Researcher: The target is thioredoxin from Deinococcus: MNMHRLNDITFAAGVAEGYTLVDFWAPWCAPCRLIGPVLEELAREYQGRISVAKLNVDESAATALRYRAMSLPTLILFKDGEPVRTTVGAQPKRNLKAMLDSELAQDAD

The starting nanobody, numbered sequentially, is: QVQLVESGGGLVQPGRSLRLSCAASGYTVILFIMAWYRQAPGKQRELVASIFFNGSTNYADSVKGRFTISRDNGKNTVYLQMNSLKPEDTAVYYCNVLGSDYWGQGTQVTVSS

The two are predicted to dock like this:
Amino acid sequence: MNMHRLNDITFAAGVAEGYTLVDFWAPWCAPCRLIGPVLEELAREYQGRISVAKLNVDESAATALRYRAMSLPTLILFKDGEPVRTTVGAQPKRNLKAMLDSELAQDAD
Amino acid sequence: QVQLVESGGGLVQPGRSLRLSCAASGYTVILFIMAWYRQAPGKQRELVASIFFNGSTNYADSVKGRFTISRDNGKNTVYLQMNSLKPEDTAVYYCNVLGSDYWGQGTQVTVSS
């Protein structure tokens, strides 16, 4: 399953519509590697409801600073281009699912 | 527990140098955008220098060319080398994660003839 790769040029369009969970990461970041497989699972499980993307902070410092991703890893859930949830550090899958399900439940009504 | 402890401040004459240290415990400094701030009496705290994940650096205009931020990942420590010190550099200096609201005691730097 492919997660979208975003950078400073493509970011705004990449999060503009619907829900996008963005992983702010770097290849040398050991905790980032721990959550990578979890994010691939979530991308499959939430297909059609939540897009999952990643942004390499070594390549895209401006976006990382703009959204205050000041530590690695940082996950930010965007709704229609606006950040609505943030987690820092490697989180268990159940915590990430709870966050996503909570946000989707608000839209069901 | 997570702590950042600043040290290396002191009283020096104009034109001299100081090196500040920021020892981190509970943080792995490379995983954070680390920064030095300063606060002079009666003024707001201001960003002085920052070091990004990949080692690239940014500086306030007032210190460019005189101050250098660096880190030693093996010692889990961030440094601020301050050269050509001026009386206007007199302040308490703080080390922190960029954008954090949590502040330690800092280290006093006084530049006076």

Modeller: All the structures and shifts in binding we discuss come from computation, not measurement.

Researcher: The first step combines I33G in CDR1 with L98P in CDR3. Would swapping the starting design for this variant improve our hit?

Modeller: No, the prediction is a setback, so the start remains our reference, the best design so far. Neither has a reliable placement on the target, so there are no contacts to compare. Glycine removes a side chain and proline constrains the backbone, but either change could be responsible.

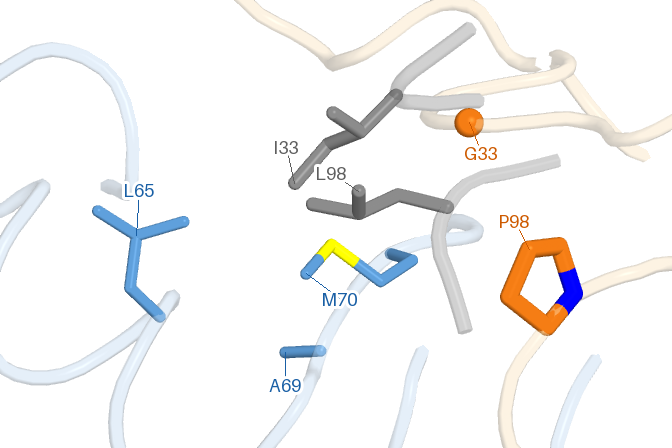
I33G and L98P near target L65, A69 and M70, with old side chains gray, new ones orange and target residues blue. In every panel, a dashed line is a polar contact in that particular model; the text counts only contacts that most of the models share.

Researcher: Would F52L, in CDR2, outcompete the reference?

Modeller: No, it is predicted to lose. Leucine keeps the position hydrophobic but gives up the flat aromatic ring. That ring may matter, though with both complexes uncertain I can't name a lost contact.

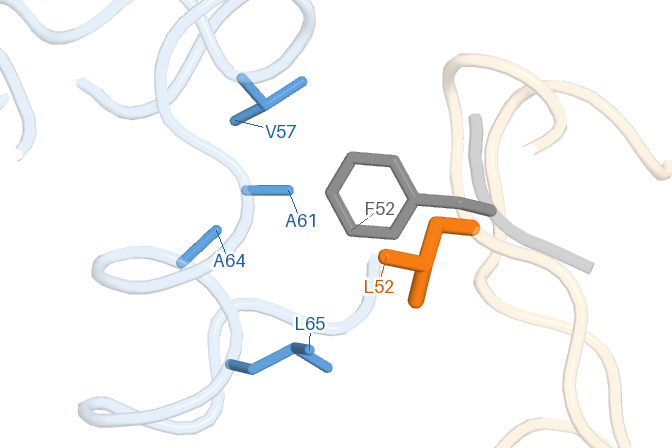
F52L with target V57, A61, A64 and L65.

Researcher: Tell me if F53Y, next door, compromises binding.

Modeller: No, predicted binding is about the same, and the reference stays. Tyrosine keeps the ring and adds a hydroxyl. The binder still has no dependable position, so I can't say whether that hydroxyl finds a partner.

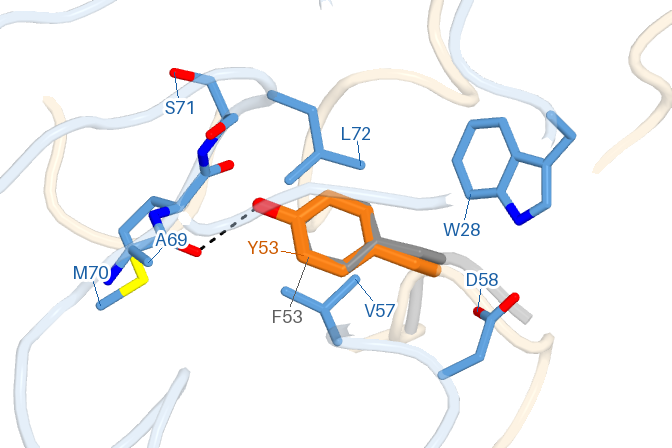
F53Y with target W28, V57, M70, S71 and L72.

Researcher: Suppose F53L were present instead. Would this become a poorer binder?

Modeller: Yes, a poorer one in the prediction. Again there are no trustworthy contacts, but the contrast with tyrosine suggests that hydrophobic character alone is not enough at binder position 53.

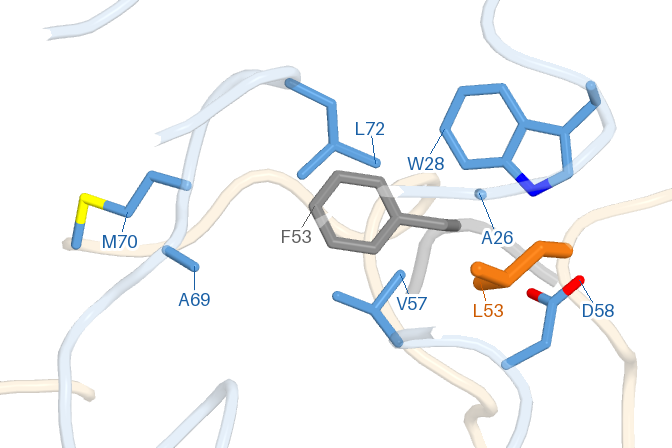
F53L with target W28, V57, M70 and L72.

Researcher: Would replacing the reference with the F52G variant be an improvement?

Modeller: No, it comes out as a predicted step backward. Glycine strips away the whole side chain and makes CDR2 more flexible. The placement stays unresolved, but both substitutions that remove this ring have now fared worse.

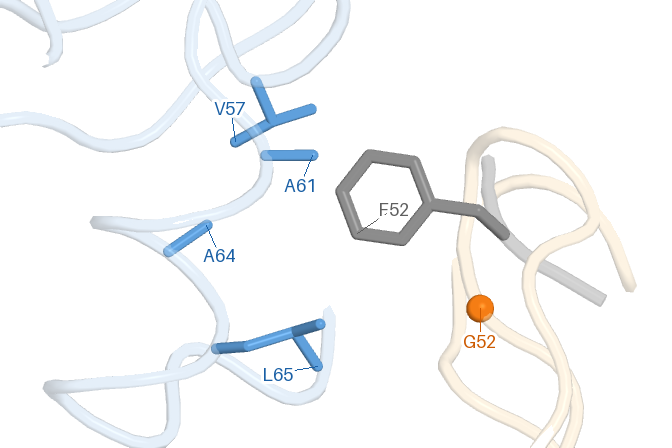
F52G with target V57, A61, A64 and L65.

Researcher: Could F53E beat the reference for the target?

Modeller: No, it is expected to lose. Glutamate puts a negative charge in place of a nonpolar ring, which would be costly if the position were buried. That is only chemical reasoning, since neither complex is well defined.

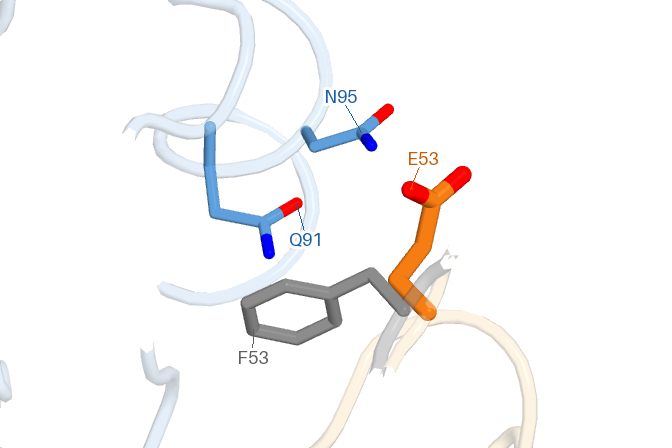
F53E with target Q91 and N95, the old binder overlaid on the new pose.

Researcher: Back in CDR1, does I33L compromise binding?

Modeller: Yes, predicted binding suffers, and we keep the starting design. Leucine is the same size as isoleucine but branches one carbon farther from the backbone. Shape may therefore count here, although there are no reliable contacts to show how.

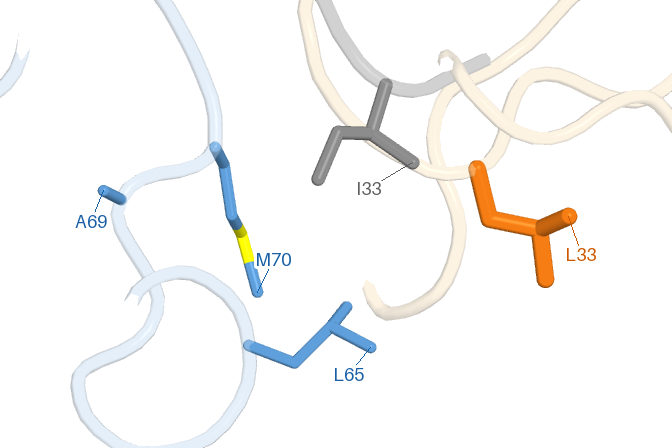
I33L with target L65, A69 and M70.

Researcher: Suppose CDR3 carried G99Y. Would the binder be poorer?

Modeller: No, it is predicted to be better, and it becomes the reference. The nanobody now settles into a credible position, with its Y99 lying against target R68 and M70. Glycine had no side chain to offer, whereas a ring can cover methionine and the long stem of arginine. I infer that this added surface helps anchor the complex.

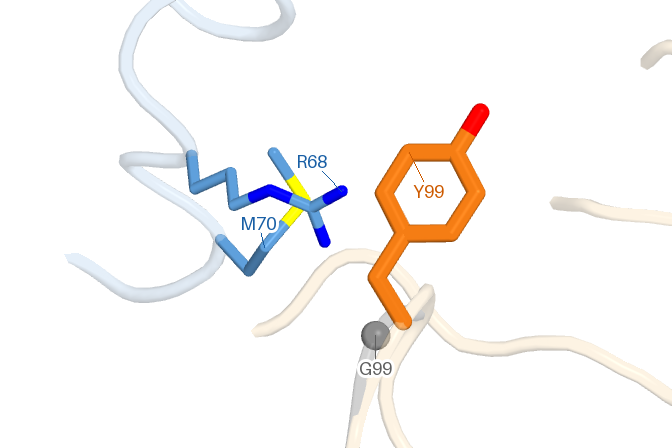
G99Y with target R68 and M70.

Researcher: With Y99 in place, would switching to F52Y improve our hit?

Modeller: Yes, it is a predicted improvement, and we carry it forward. Binder F52 rested against A61 and L65 in a helical part of the target. Tyrosine keeps those contacts, reaches target V57 in a loop, and hydrogen bonds to that residue's backbone. The likely benefit is a polar anchor gained without giving up the ring that leucine and glycine lacked.

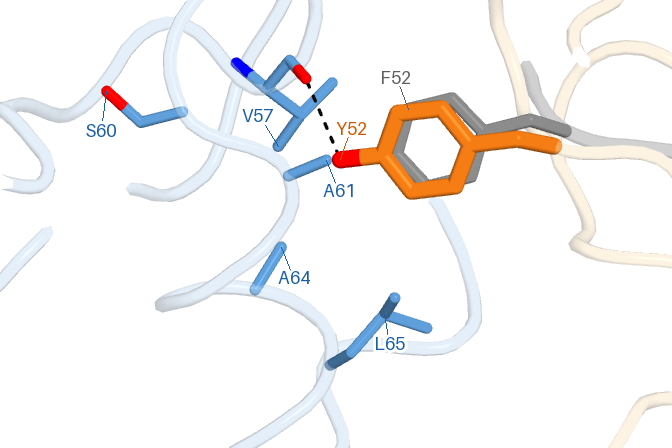
F52Y with target V57, S60, A61, A64 and L65.

Researcher: Would F53H outcompete this reference?

Modeller: No, it is predicted to lose by a wide margin. Binder F53 nestles among target loop residues W28, V57, M70, S71 and L72, and with histidine the complex is no longer well defined. Histidine is aromatic too, but smaller and more polar, so it probably suits this largely hydrophobic pocket poorly.

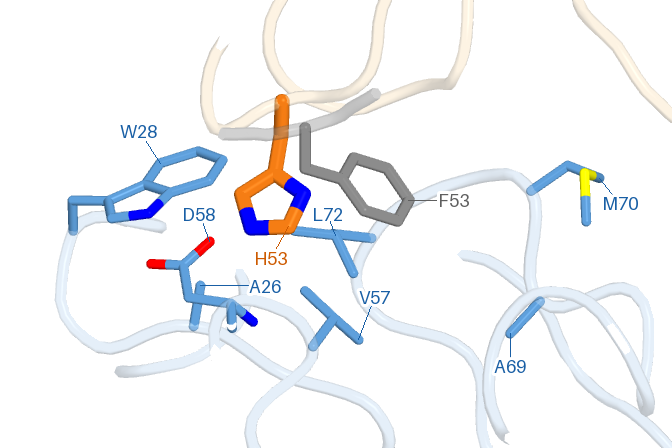
F53H overlaid on the earlier design's pose, with target W28, V57, M70 and L72.

Researcher: Tell me whether Y52D harms binding.

Modeller: Yes, predicted binding is severely compromised, and the binder's placement becomes uncertain. Binder Y52 covered target V57, A61 and L65 while hydrogen bonding to the V57 backbone. Aspartate is probably too short to do the same, and it brings a charge to a nonpolar patch. Tyrosine stays.

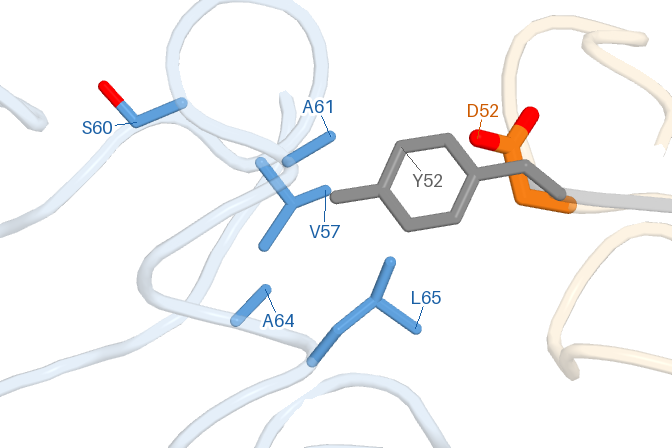
Y52D overlaid on the earlier design's pose, with target V57, A61 and L65.

Researcher: If we had F53M, would the binder be poorer?

Modeller: Yes, much poorer by prediction, with no dependable arrangement of the two proteins. Methionine is hydrophobic but flexible, and lacks the broad face that binder F53 presents to target W28 and its neighbours. Together with leucine and histidine, it suggests that this pocket prefers a rigid six-membered ring.

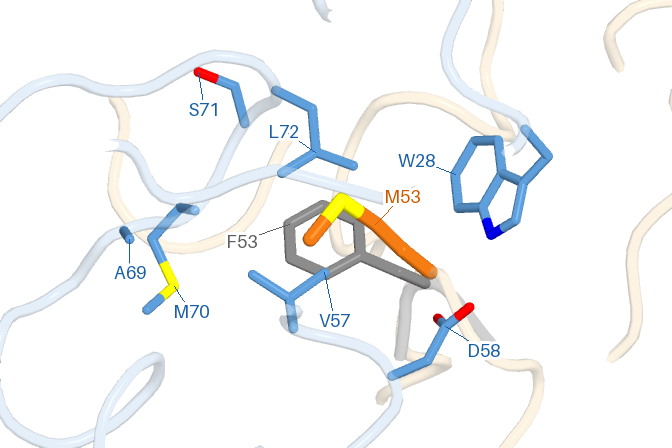
F53M overlaid on the earlier design's pose, with target W28, V57, M70, S71 and L72.

Researcher: Would trading the reference for the I33V variant improve things?

Modeller: Yes, the prediction improves, and V33 joins the reference. Both isoleucine and valine touch target M70 and make a backbone-to-backbone hydrogen bond with it, so the contacts don't explain the gain. Both also branch right beside the backbone, unlike leucine, which favors an extended chain. Valine may keep that geometry while fitting more easily.

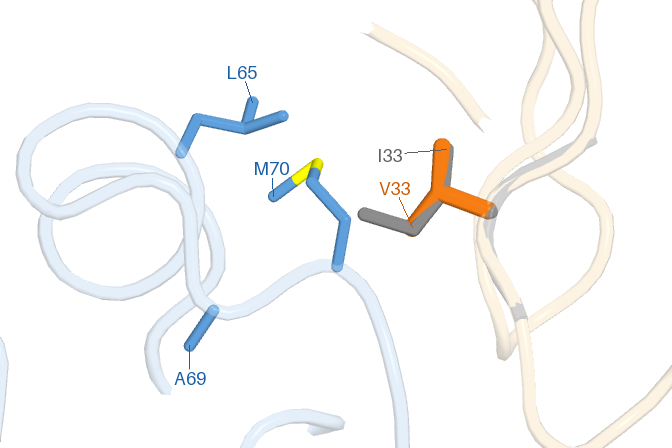
I33V with target L65, A69 and M70.

Researcher: The next step pairs F32Q in CDR1 with F53Y in CDR2. Would that outcompete the reference?

Modeller: Yes, the computed result says it plausibly would, and both changes are kept. Binder F32 simply leaned on target S71, while glutamine keeps that contact and adds a hydrogen bond, a natural match for a small polar residue. Binder Y53 retains phenylalanine's contacts with target W28, V57, M70, S71 and L72, and adds hydrogen bonding to the backbone of A69, M70 and S71.

Either change could supply the gain. F53Y alone was about neutral earlier, but that was in a design with no settled position, so it doesn't tell us how to divide the credit here.

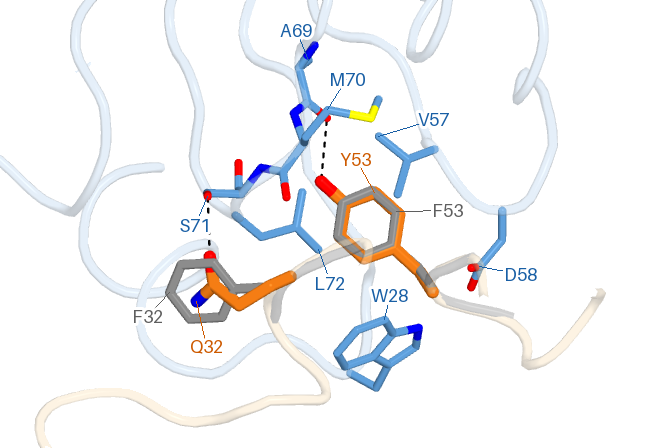
F32Q and F53Y with target W28, V57, A69, M70, S71 and L72.

Researcher: Tell me if I30L in CDR1, together with Y99F in CDR3, compromises binding.

Modeller: No, binding is predicted to be intact, at about the same level, so the reference keeps I30 and Y99. Binder L30 touches target W28 as isoleucine did, and F99 lies against target R68 and M70 as tyrosine did. Elsewhere, binder Y52 loses its contact with target L65. The ring at 99 seems to matter more than its hydroxyl, though the paired changes could mask each other's effects.

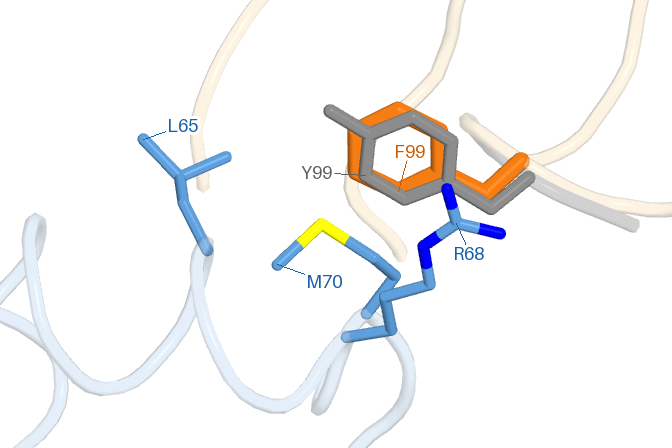
Y99F with target L65, R68 and M70.

Researcher: Suppose CDR1 had both L31M and V33F. Would that make a poorer binder?

Modeller: Yes, a far poorer one is expected, and its position on the target becomes unreliable. In the reference, binder L31 fits against target W28, C29, P31 and L72, and its backbone hydrogen bonds to that of L72. Binder V33 pairs with the M70 backbone in the same way. A bulky ring at 33 or an unbranched chain at 31 could upset this close pairing, but I can't separate the two.

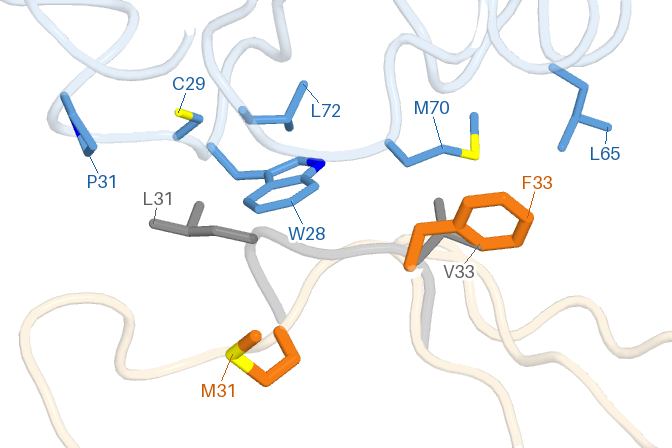
L31M and V33F overlaid on the earlier design's pose, with target W28, C29, P31, M70 and L72.

Researcher: Would swapping the reference for the Y53T variant improve our hit?

Modeller: No, it is a large predicted setback, and the complex loses its definition. Threonine has a hydroxyl, but on a very short side chain. It presumably can neither fill the space among target W28, V57 and L72 nor reach the backbone from A69 to S71 as tyrosine does.

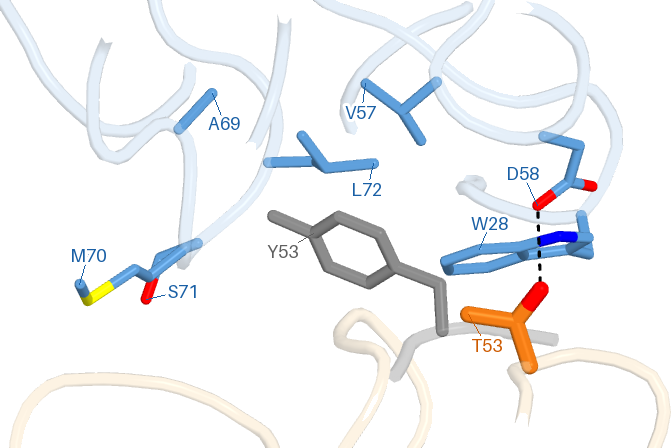
Y53T with target W28, V57, A69, M70, S71 and L72.

Researcher: Which design comes out best overall?

Modeller: The one carrying F32Q, I33V, F52Y, F53Y and G99Y. It is predicted to bind far better than the start, with a well-defined interface.

Its sequence is: QVQLVESGGGLVQPGRSLRLSCAASGYTVILQVMAWYRQAPGKQRELVASIYYNGSTNYADSVKGRFTISRDNGKNTVYLQMNSLKPEDTAVYYCNVLYSDYWGQGTQVTVSS

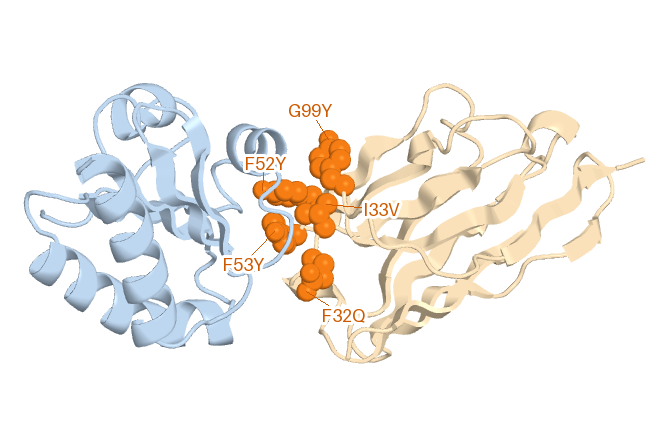
The whole final complex, with the target pale blue, the binder pale orange and side chains that differ from the start as orange spheres.

Researcher: So what does this target want from a binder?

Modeller: The predictions favor hydrophobic cover over target W28, V57, M70 and L72, supported by hydrogen bonds to the target's backbone. In CDR1, binder L31 and V33 pair with the backbone of target L72 and M70, and a small beta-branched side chain does best at 33. Binder I30 rests on target W28, where leucine appears tolerable, and polar Q32 meets target S71.

In CDR2, they favor tyrosine at 52, to cover target A61 and L65 and bond to the V57 backbone. Position 53 needs a six-membered aromatic ring, with tyrosine offering extra backbone hydrogen bonds. In CDR3, they favor an aromatic ring at 99 against target R68 and M70, while binder V97 and L98 also cover M70.

They argue against smaller or charged side chains at 52, against aliphatic, acidic or small polar residues, including histidine, at 53, and against leucine at 33. The pairs I33G with L98P and L31M with V33F are also disfavored, although the individual changes are unresolved.